# Mutating a minibinder against shikimate kinase

A tryptophan on one helix of shikimate kinase from Nitratidesulfovibrio vulgaris is the landmark of this site, which also includes small aliphatic side chains, several arginines and a proline-containing loop. The binder has 63 residues, forming two helices and an acidic tail. None of these designs has been made or assayed; structures and effects on binding all come from computation.

Target: MGSEVCRVFLIGGRASGKSTVGRALAARLGWDFADTDAMVTRRAGCDIATLVAERGWDAFRDMESDALRDAAARERVVVATGGGMVLRAENRALLREAGVTVFLSLPVEVVAARLARNPEHGQRPSLTGKAVADEVADVMRERAPLYAEAARHVVRGDAPVACIVEDITALLAFS

Starting binder: QSSSSSDERQVQILRSIFEKLKRNGANKDDIKDTRWMLLDYWLRNADGDGADADDDDDDDDDQ

Here is the predicted structure of the unmutated complex.
Amino acid sequence: MGSEVCRVFLIGGRASGKSTVGRALAARLGWDFADTDAMVTRRAGCDIATLVAERGWDAFRDMESDALRDAAARERVVVATGGGMVLRAENRALLREAGVTVFLSLPVEVVAARLARNPEHGQRPSLTGKAVADEVADVMRERAPLYAEAARHVVRGDAPVACIVEDITALLAFS
Amino acid sequence: QSSSSSDERQVQILRSIFEKLKRNGANKDDIKDTRWMLLDYWLRNADGDGADADDDDDDDDDQ
Repeated sequence: MGSEVCRVFLIGGRASGKSTVGRALAARLGWDFADTDAMVTRRAGCDIATLVAERGWDAFRDMESDALRDAAARERVVVATGGGMVLRAENRALLREAGVTVFLSLPVEVVAARLARNPEHGQRPSLTGKAVADEVADVMRERAPLYAEAARHVVRGDAPVACIVEDITALLAFS
Repeated sequence: QSSSSSDERQVQILRSIFEKLKRNGANKDDIKDTRWMLLDYWLRNADGDGADADDDDDDDDDQ
């Protein structure tokens, strides 16, 4: 109980602030910070879109799983993960077993409002002909059971970063 | 975030992949993954905006 916490994984969508919260949490704990998407791009020598265009989704997902496994072998690390990390069952199992996984959760309305307030992002055309809020809701609905399976704790991500970090720190101390 | 031109380029690449996959009747998992990654880039920029909006701290890069 509690004495085994030496890795924290952050899961959730991009609007949840995983990298910002993760860096702040790592600083608060005196731990290292890792970002699995950054690990993939560094190892591939190119960005993720180029990797997928050249080598396909399976190659990206294999590299993503490898990055998670390598991060999970470290100690005293906070790991921010890509939004799709939870799609593979082996990744969900590792997230459950290798440390404390925290889902940074946002209501769909908060995510949609954030996208609408940024004129650059709010002008991006829909991929499916649906409104952006409907596309976000579809993605969140599809991912919700996977995040729930992988997470030990759920924390609201619509608060100041310092508040989120204190909430997570308290959860870790209780564990 | 000031990285929007790199994100925009990645969005254009992913959109092109998505259109090809839809046109060719390709693997539904690949279409779904492409769609989810595109939405993640929209959400990624919201992460950056949210992080900046939450804090008034100075940074070394001249906010």

Each round mutates the parent, the best binder so far, and is compared with it. Mutated residues always belong to the binder.

## Round 1: I13F+L43A

Binder I13, in the first helix, rests on target A49; L43, in the second, packs against target A15, V111 and L115. The pair ranks far worse, with no reliable pose. Alanine probably underfills that hydrophobic patch, though phenylalanine could also crowd its neighbors.

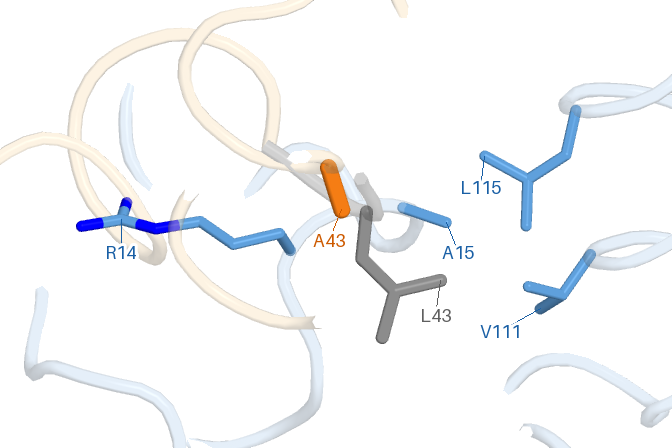
L43A beside target A15, V111 and L115, with the old side chain gray, the new one orange and target residues blue. Each close-up shows one of several predicted models, with close polar atoms joined by dashes; the discussion ignores those that don't recur across predictions.

## Round 2: R15Y+D40R

Binder R15 lies against target P125, while D40 touches target R14 and forms a salt bridge with R143. The calculation strongly disfavors the variant and cannot place it confidently. Putting an arginine between target arginines is the likelier problem, but neither mutation is tested alone.

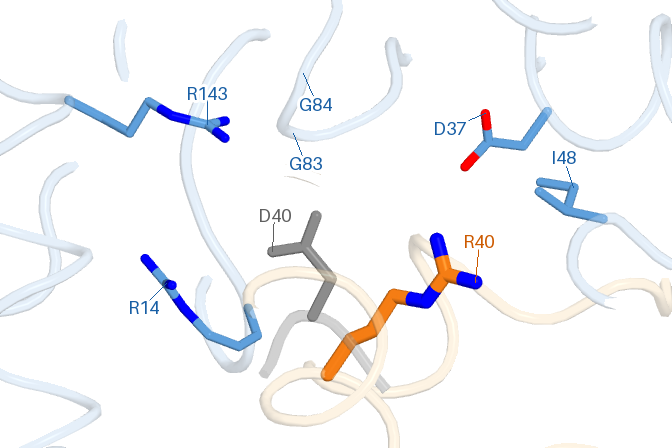
D40R near target R14 and R143.

## Round 3: M37F+D54S

M37, in the second helix, packs against target I48, W57 and F60; D54, in the tail, has no steady partner. Predicted affinity decreases. The binder shifts, F37 loses target F60, and S54 only grazes target G17. A rigid ring may fit here less well than flexible methionine.

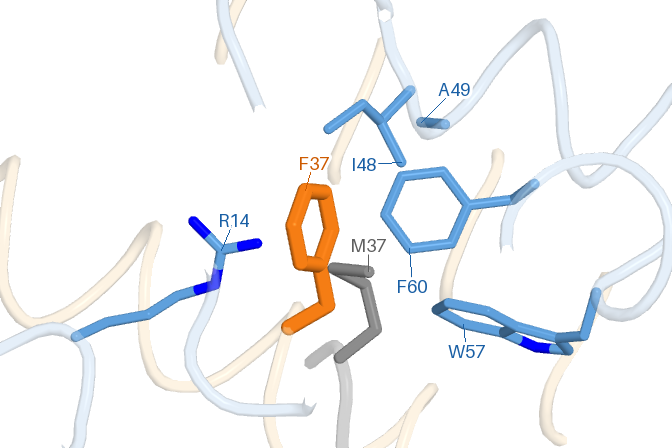
M37F among target I48, W57 and F60.

## Round 4: R35E+A51I

R35, in the second helix, lies along target L127 and T128, and A51, in the tail, makes no lasting contact. The ranking is essentially unchanged. In a shifted pose, E35 keeps target L127 and I51 reaches target R114, while binder W42 leaves target V132. A positive charge at 35 seems dispensable.

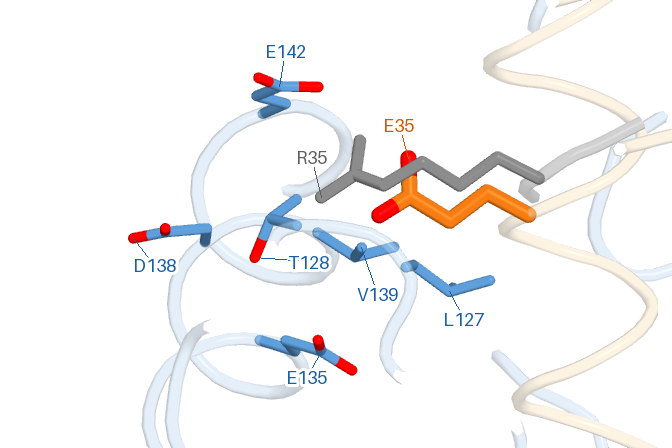
R35E near target L127, T128 and E135.

## Round 5: L14I+Y41K+L43V+D47F

Binder L14 sits on target A49, and Y41 brushes target I48, A49 and R124. L43 fills its hydrophobic patch, and binder D47 touches target A15.

The set is predicted to impair binding. As the pose moves, V43 leaves the patch for target V136, and F47 settles against target A15, V111 and R114. I14 hardly reaches its alanine, and K41 has no steady partner. Valine may be too short, though the cost could be shared.

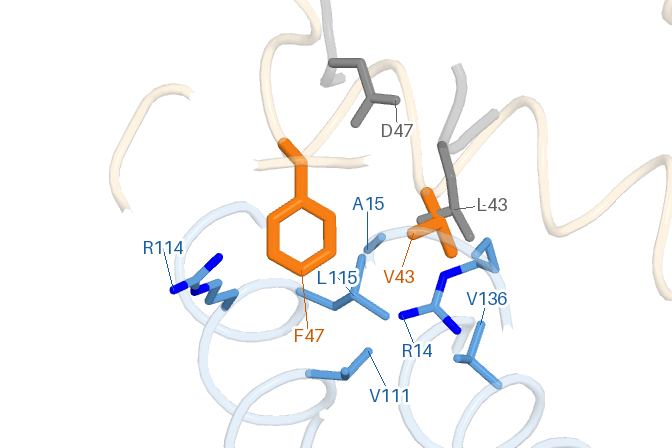
D47F and L43V near target A15, V111, R114 and V136.

## Round 6: L14Q+D30Q+W36Y+R44E

Binder L14 contacts target A49, and D30 contacts target W57. W36 spans target L87, V139, E142 and R143, while R44 sits against the like-charged target R14.

The variant ranks worse. E44 does form a salt bridge with target R14, but Y36 keeps only V139 and R143, and Q30 barely reaches W57. The binder shifts, taking positions 10, 13 and 14 off target A49, which may outweigh the new charge pair.

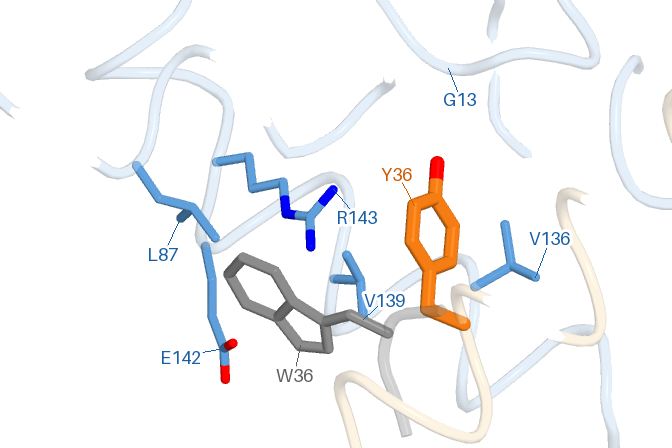
W36Y near target L87, V139, E142 and R143.

## Round 7: Q10E+L39R

Q10, in the first helix, packs against target D47 and A49 and hydrogen-bonds to the A49 backbone. Binder L39 touches target E135. Predicted affinity decreases sharply, and no dependable pose emerges. Glutamate would face a like charge in target D47, and arginine may be a poor substitute for a hydrophobic side chain.

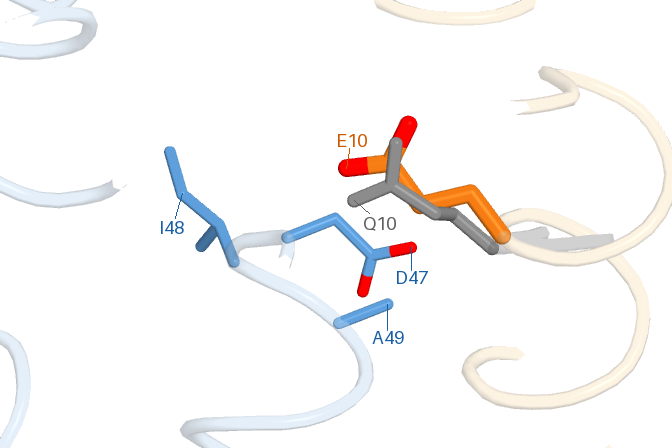
Q10E beside target D47 and A49.

## Round 8: Q10R+D30N

Binder Q10 holds its hydrogen bond to target A49, and D30 lies on target W57. This pair is heavily disfavored by the calculation. With no trustworthy pose, the contacts offer no explanation, and either mutation could be responsible.

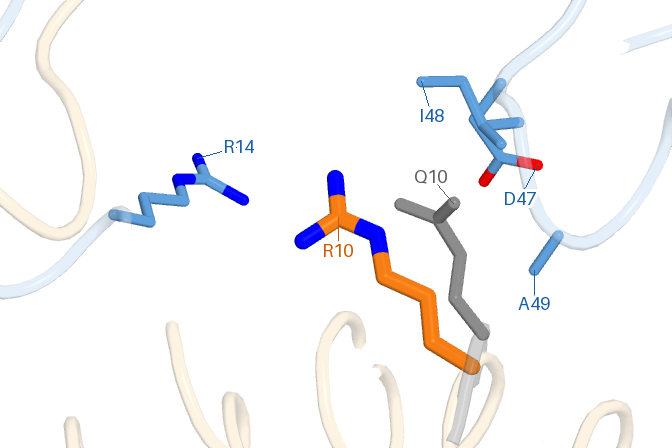
Q10R beside target D47 and A49.

## Round 9: L14E+D49Q

Binder L14 covers target A49, whereas binder D49, in the tail, touches nothing consistently. The variant ranks far worse and lacks a confident pose. I suspect the charge placed against alanine, since every replacement of L14 has accompanied a loss.

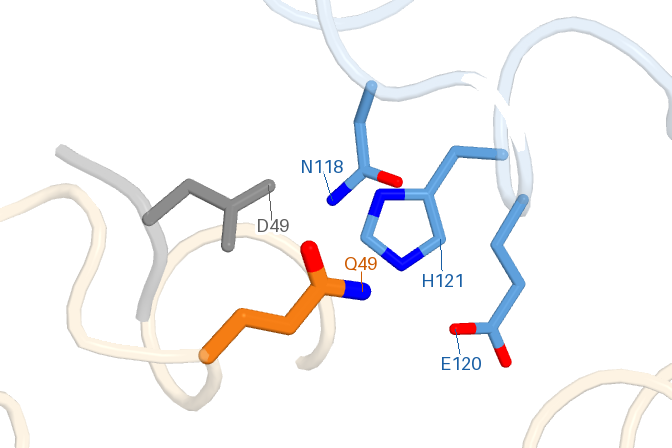
D49Q near target N118, E120 and H121.

## Round 10: K28Y+D29K+R35Y+L43I

K28 and D29, early in the second helix, have no steady partners. Binder R35 lies on target L127 and T128, and L43 on target A15, V111 and L115.

The calculation favors this set, which becomes the parent. Y35 packs against target L127 and E135 and hydrogen-bonds to the latter; Y28 brushes L127, and K29 remains free. I43 keeps the whole patch, suggesting that leucine's bulk matters more than its branching. The pose shifts: binder R15 bonds to the backbone of target Q123 and K32 pairs with target E142, while M37 loses target F60. No single mutation can take the credit.

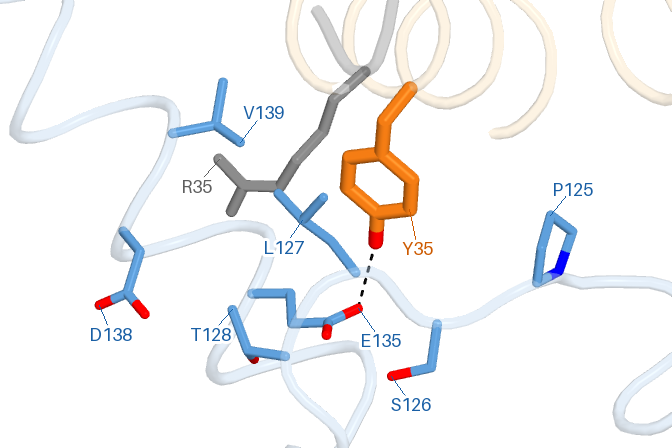
R35Y near target L127, T128 and E135.

## Round 11: Y28S+D49W

Binder Y28 only skims target L127, and D49 has no regular partner. The calculation is indifferent to the pair. The pose shifts, but neither new residue holds a contact, so Y28 probably contributes little.

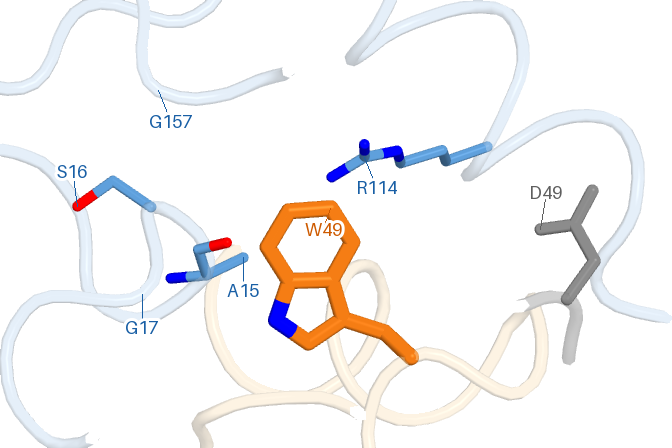
D49W near target A15, S16 and R114.

## Round 12: L39I+D62E

In this parent, binder L39 packs against target V136 and V139, and D62, near the tail's end, is free. Predicted affinity holds about level. I39 trades target V139 for L115, and E62 stays unengaged. Either aliphatic isomer appears to suit this nonpolar surface.

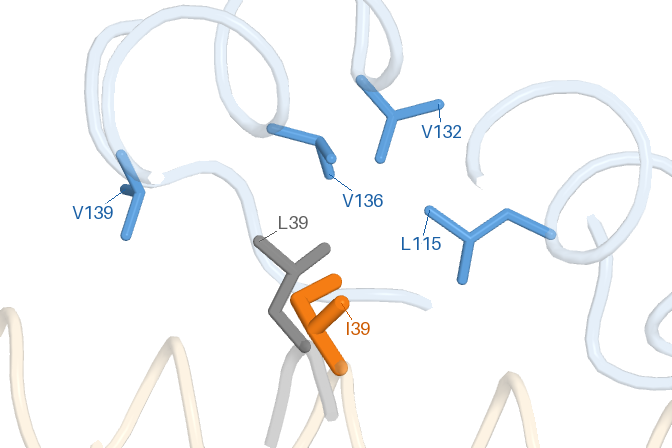
L39I among target L115, V136 and V139.

## Round 13: T34W+M37V

Binder T34 packs against and hydrogen-bonds to target W57, and M37 touches target I48 and W57. The pair is predicted to impair binding severely, leaving no reliable pose. Tryptophan at 34 probably crowds the target's indole and forfeits threonine's hydrogen bond, while valine lacks methionine's reach.

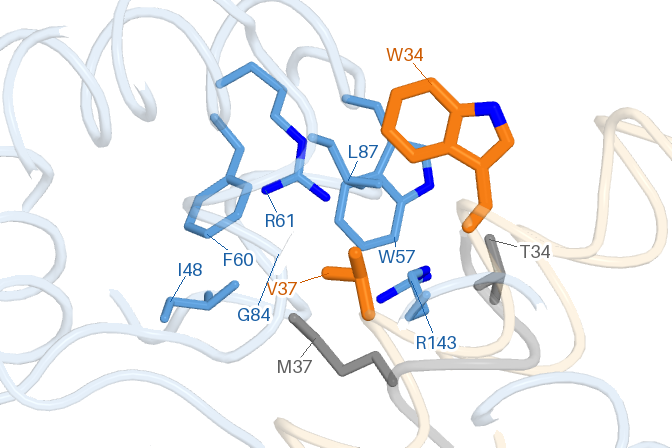
M37V and T34W near target I48, W57 and F60.

## Round 14: N27P+W36V

N27, in the loop between the binder's helices, has no steady contact; W36 lies across target V139, E142 and R143. Predicted affinity increases, and both mutations pass into the parent.

P27 stays clear of the target, and V36 touches only target V139. Binder K29 gains a salt bridge with target D58, and the D30 backbone bonds to target W57, although Y35 loses its hydrogen bond. Proline may steady the helix's start, or the smaller valine may let it seat better.

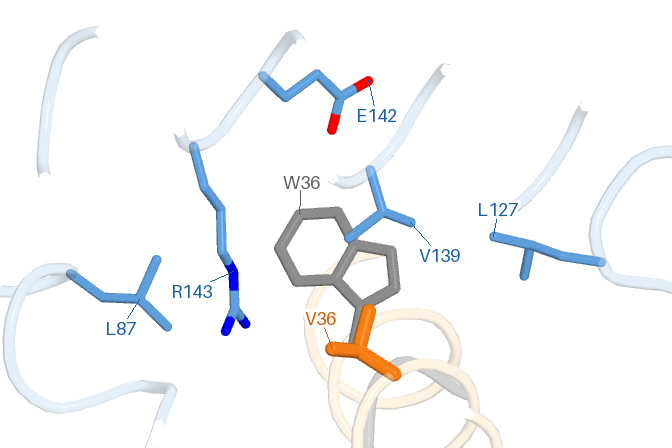
W36V near target V139, E142 and R143.

## Round 15: Q10R+A46G

Binder Q10 still bonds to the backbone of target A49, and A46, ending the second helix, touches target R114. The variant ranks worse. R10 exchanges that hydrogen bond for a salt bridge with target D47, and the G46 backbone bonds to target R117. The exchange may be a poor one, and glycine may also loosen the helix.

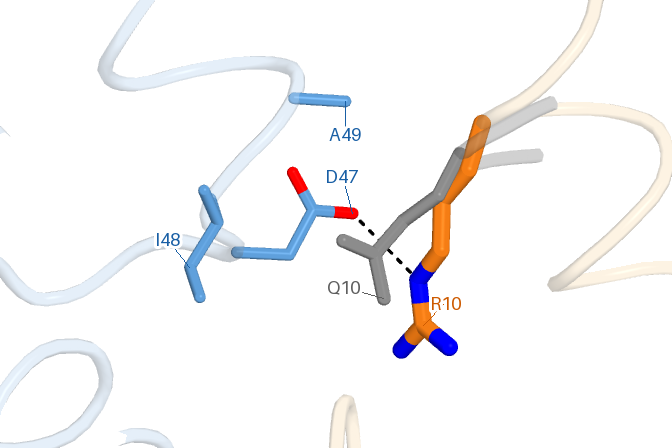
Q10R with target D47, I48 and A49.

## Round 16: Q10R+V36I+D55S+D58E

Binder Q10 sits against target D47 and A49, and V36 on target V139. In the tail, D55 is free and binder D58 grazes target T41.

The calculation disfavors the combination. I36 adds target R143, and the tail contacts remain faint. R10 again gains the salt bridge and loses the backbone bond. Since it recurs in losing variants with different companions, glutamine's hydrogen bond seems the more valuable interaction.

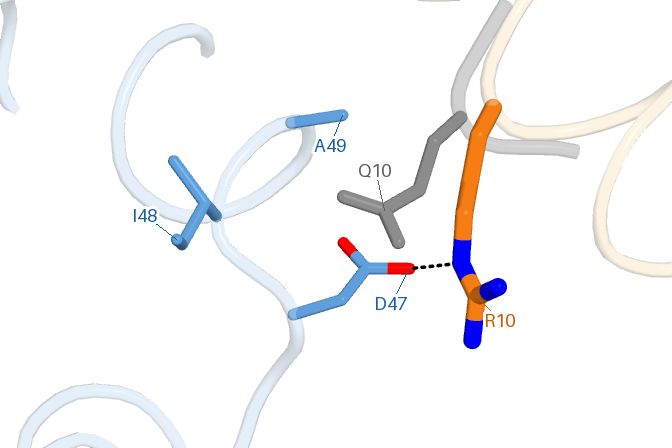
Q10R next to target D47 and A49.

## Round 17: A51S+A53L

Binder A51 and A53, both in the tail, lightly touch target T20. The variant ranks alongside the parent. The pose shifts and neither replacement keeps a partner, suggesting those contacts are incidental.

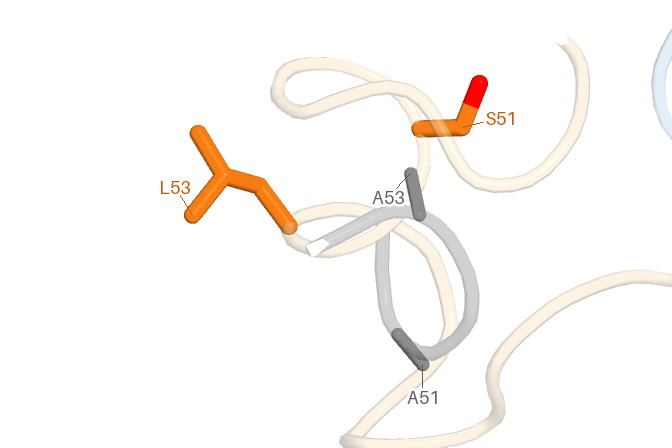
A51S and A53L, with no target residue close enough to be drawn.

## Round 18: F18Y+D54S

F18, in the first helix, packs against target P125 and L127, while binder D54 is unengaged. Predicted binding is much the same. Y18 gives up target L127 but bonds to the S126 backbone. S54 touches target S16 and hydrogen-bonds to R114 and the A15 backbone. The new bonds may merely replace bonds to water.

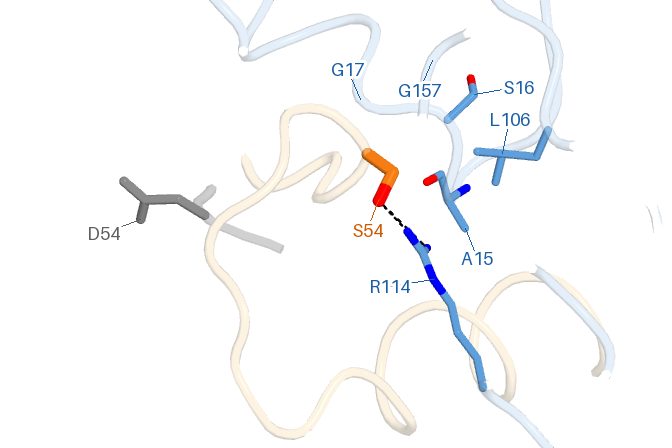
D54S near target A15, S16 and R114.

## The resulting binder and the site's preferences

The best design comes from round 14 and carries N27P+K28Y+D29K+R35Y+W36V+L43I. It ranks far better than the start, with a confidently predicted interface.

Final binder: QSSSSSDERQVQILRSIFEKLKRNGAPYKDIKDTYVMLLDYWIRNADGDGADADDDDDDDDDQ

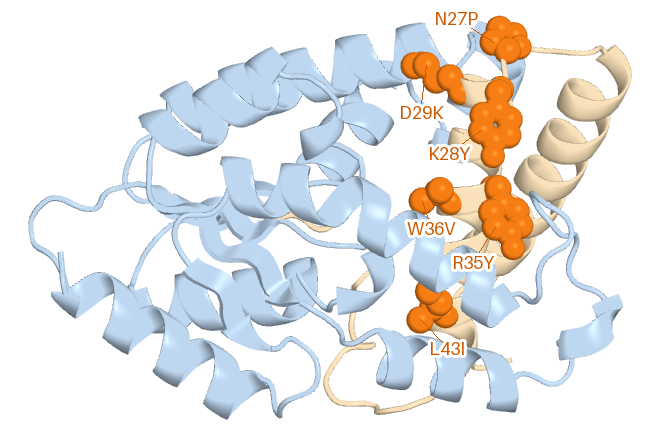
The final complex, with the target pale blue, the binder pale orange and side chains that differ from the start as orange spheres.

The predictions favor a binder whose helices carry the interface, though mutations always came in groups, so each preference is an inference. On the first helix, they favor Q10 bonding to the backbone of target A49, with I13 and L14 covering that alanine, and an aromatic residue at 18 against target P125.

On the second helix, they favor keeping D30, a small polar T34 and a flexible M37 around target W57. Leucine or isoleucine suits 39, against target V136, and 43, against target A15, V111 and L115. The best design also has proline at 27, tyrosine at 35 against target L127, and a compact valine at 36 on target V139. Its binder K29 and K32 pair with target D58 and E142, and D40 stays beside target R14.

The changes to avoid, by these calculations, are a charge at 10 or 14, arginine at 39 or 40, bulk at 34, a ring or short side chain at 37, and anything smaller at 43. Extra tail contacts bring no predicted gain.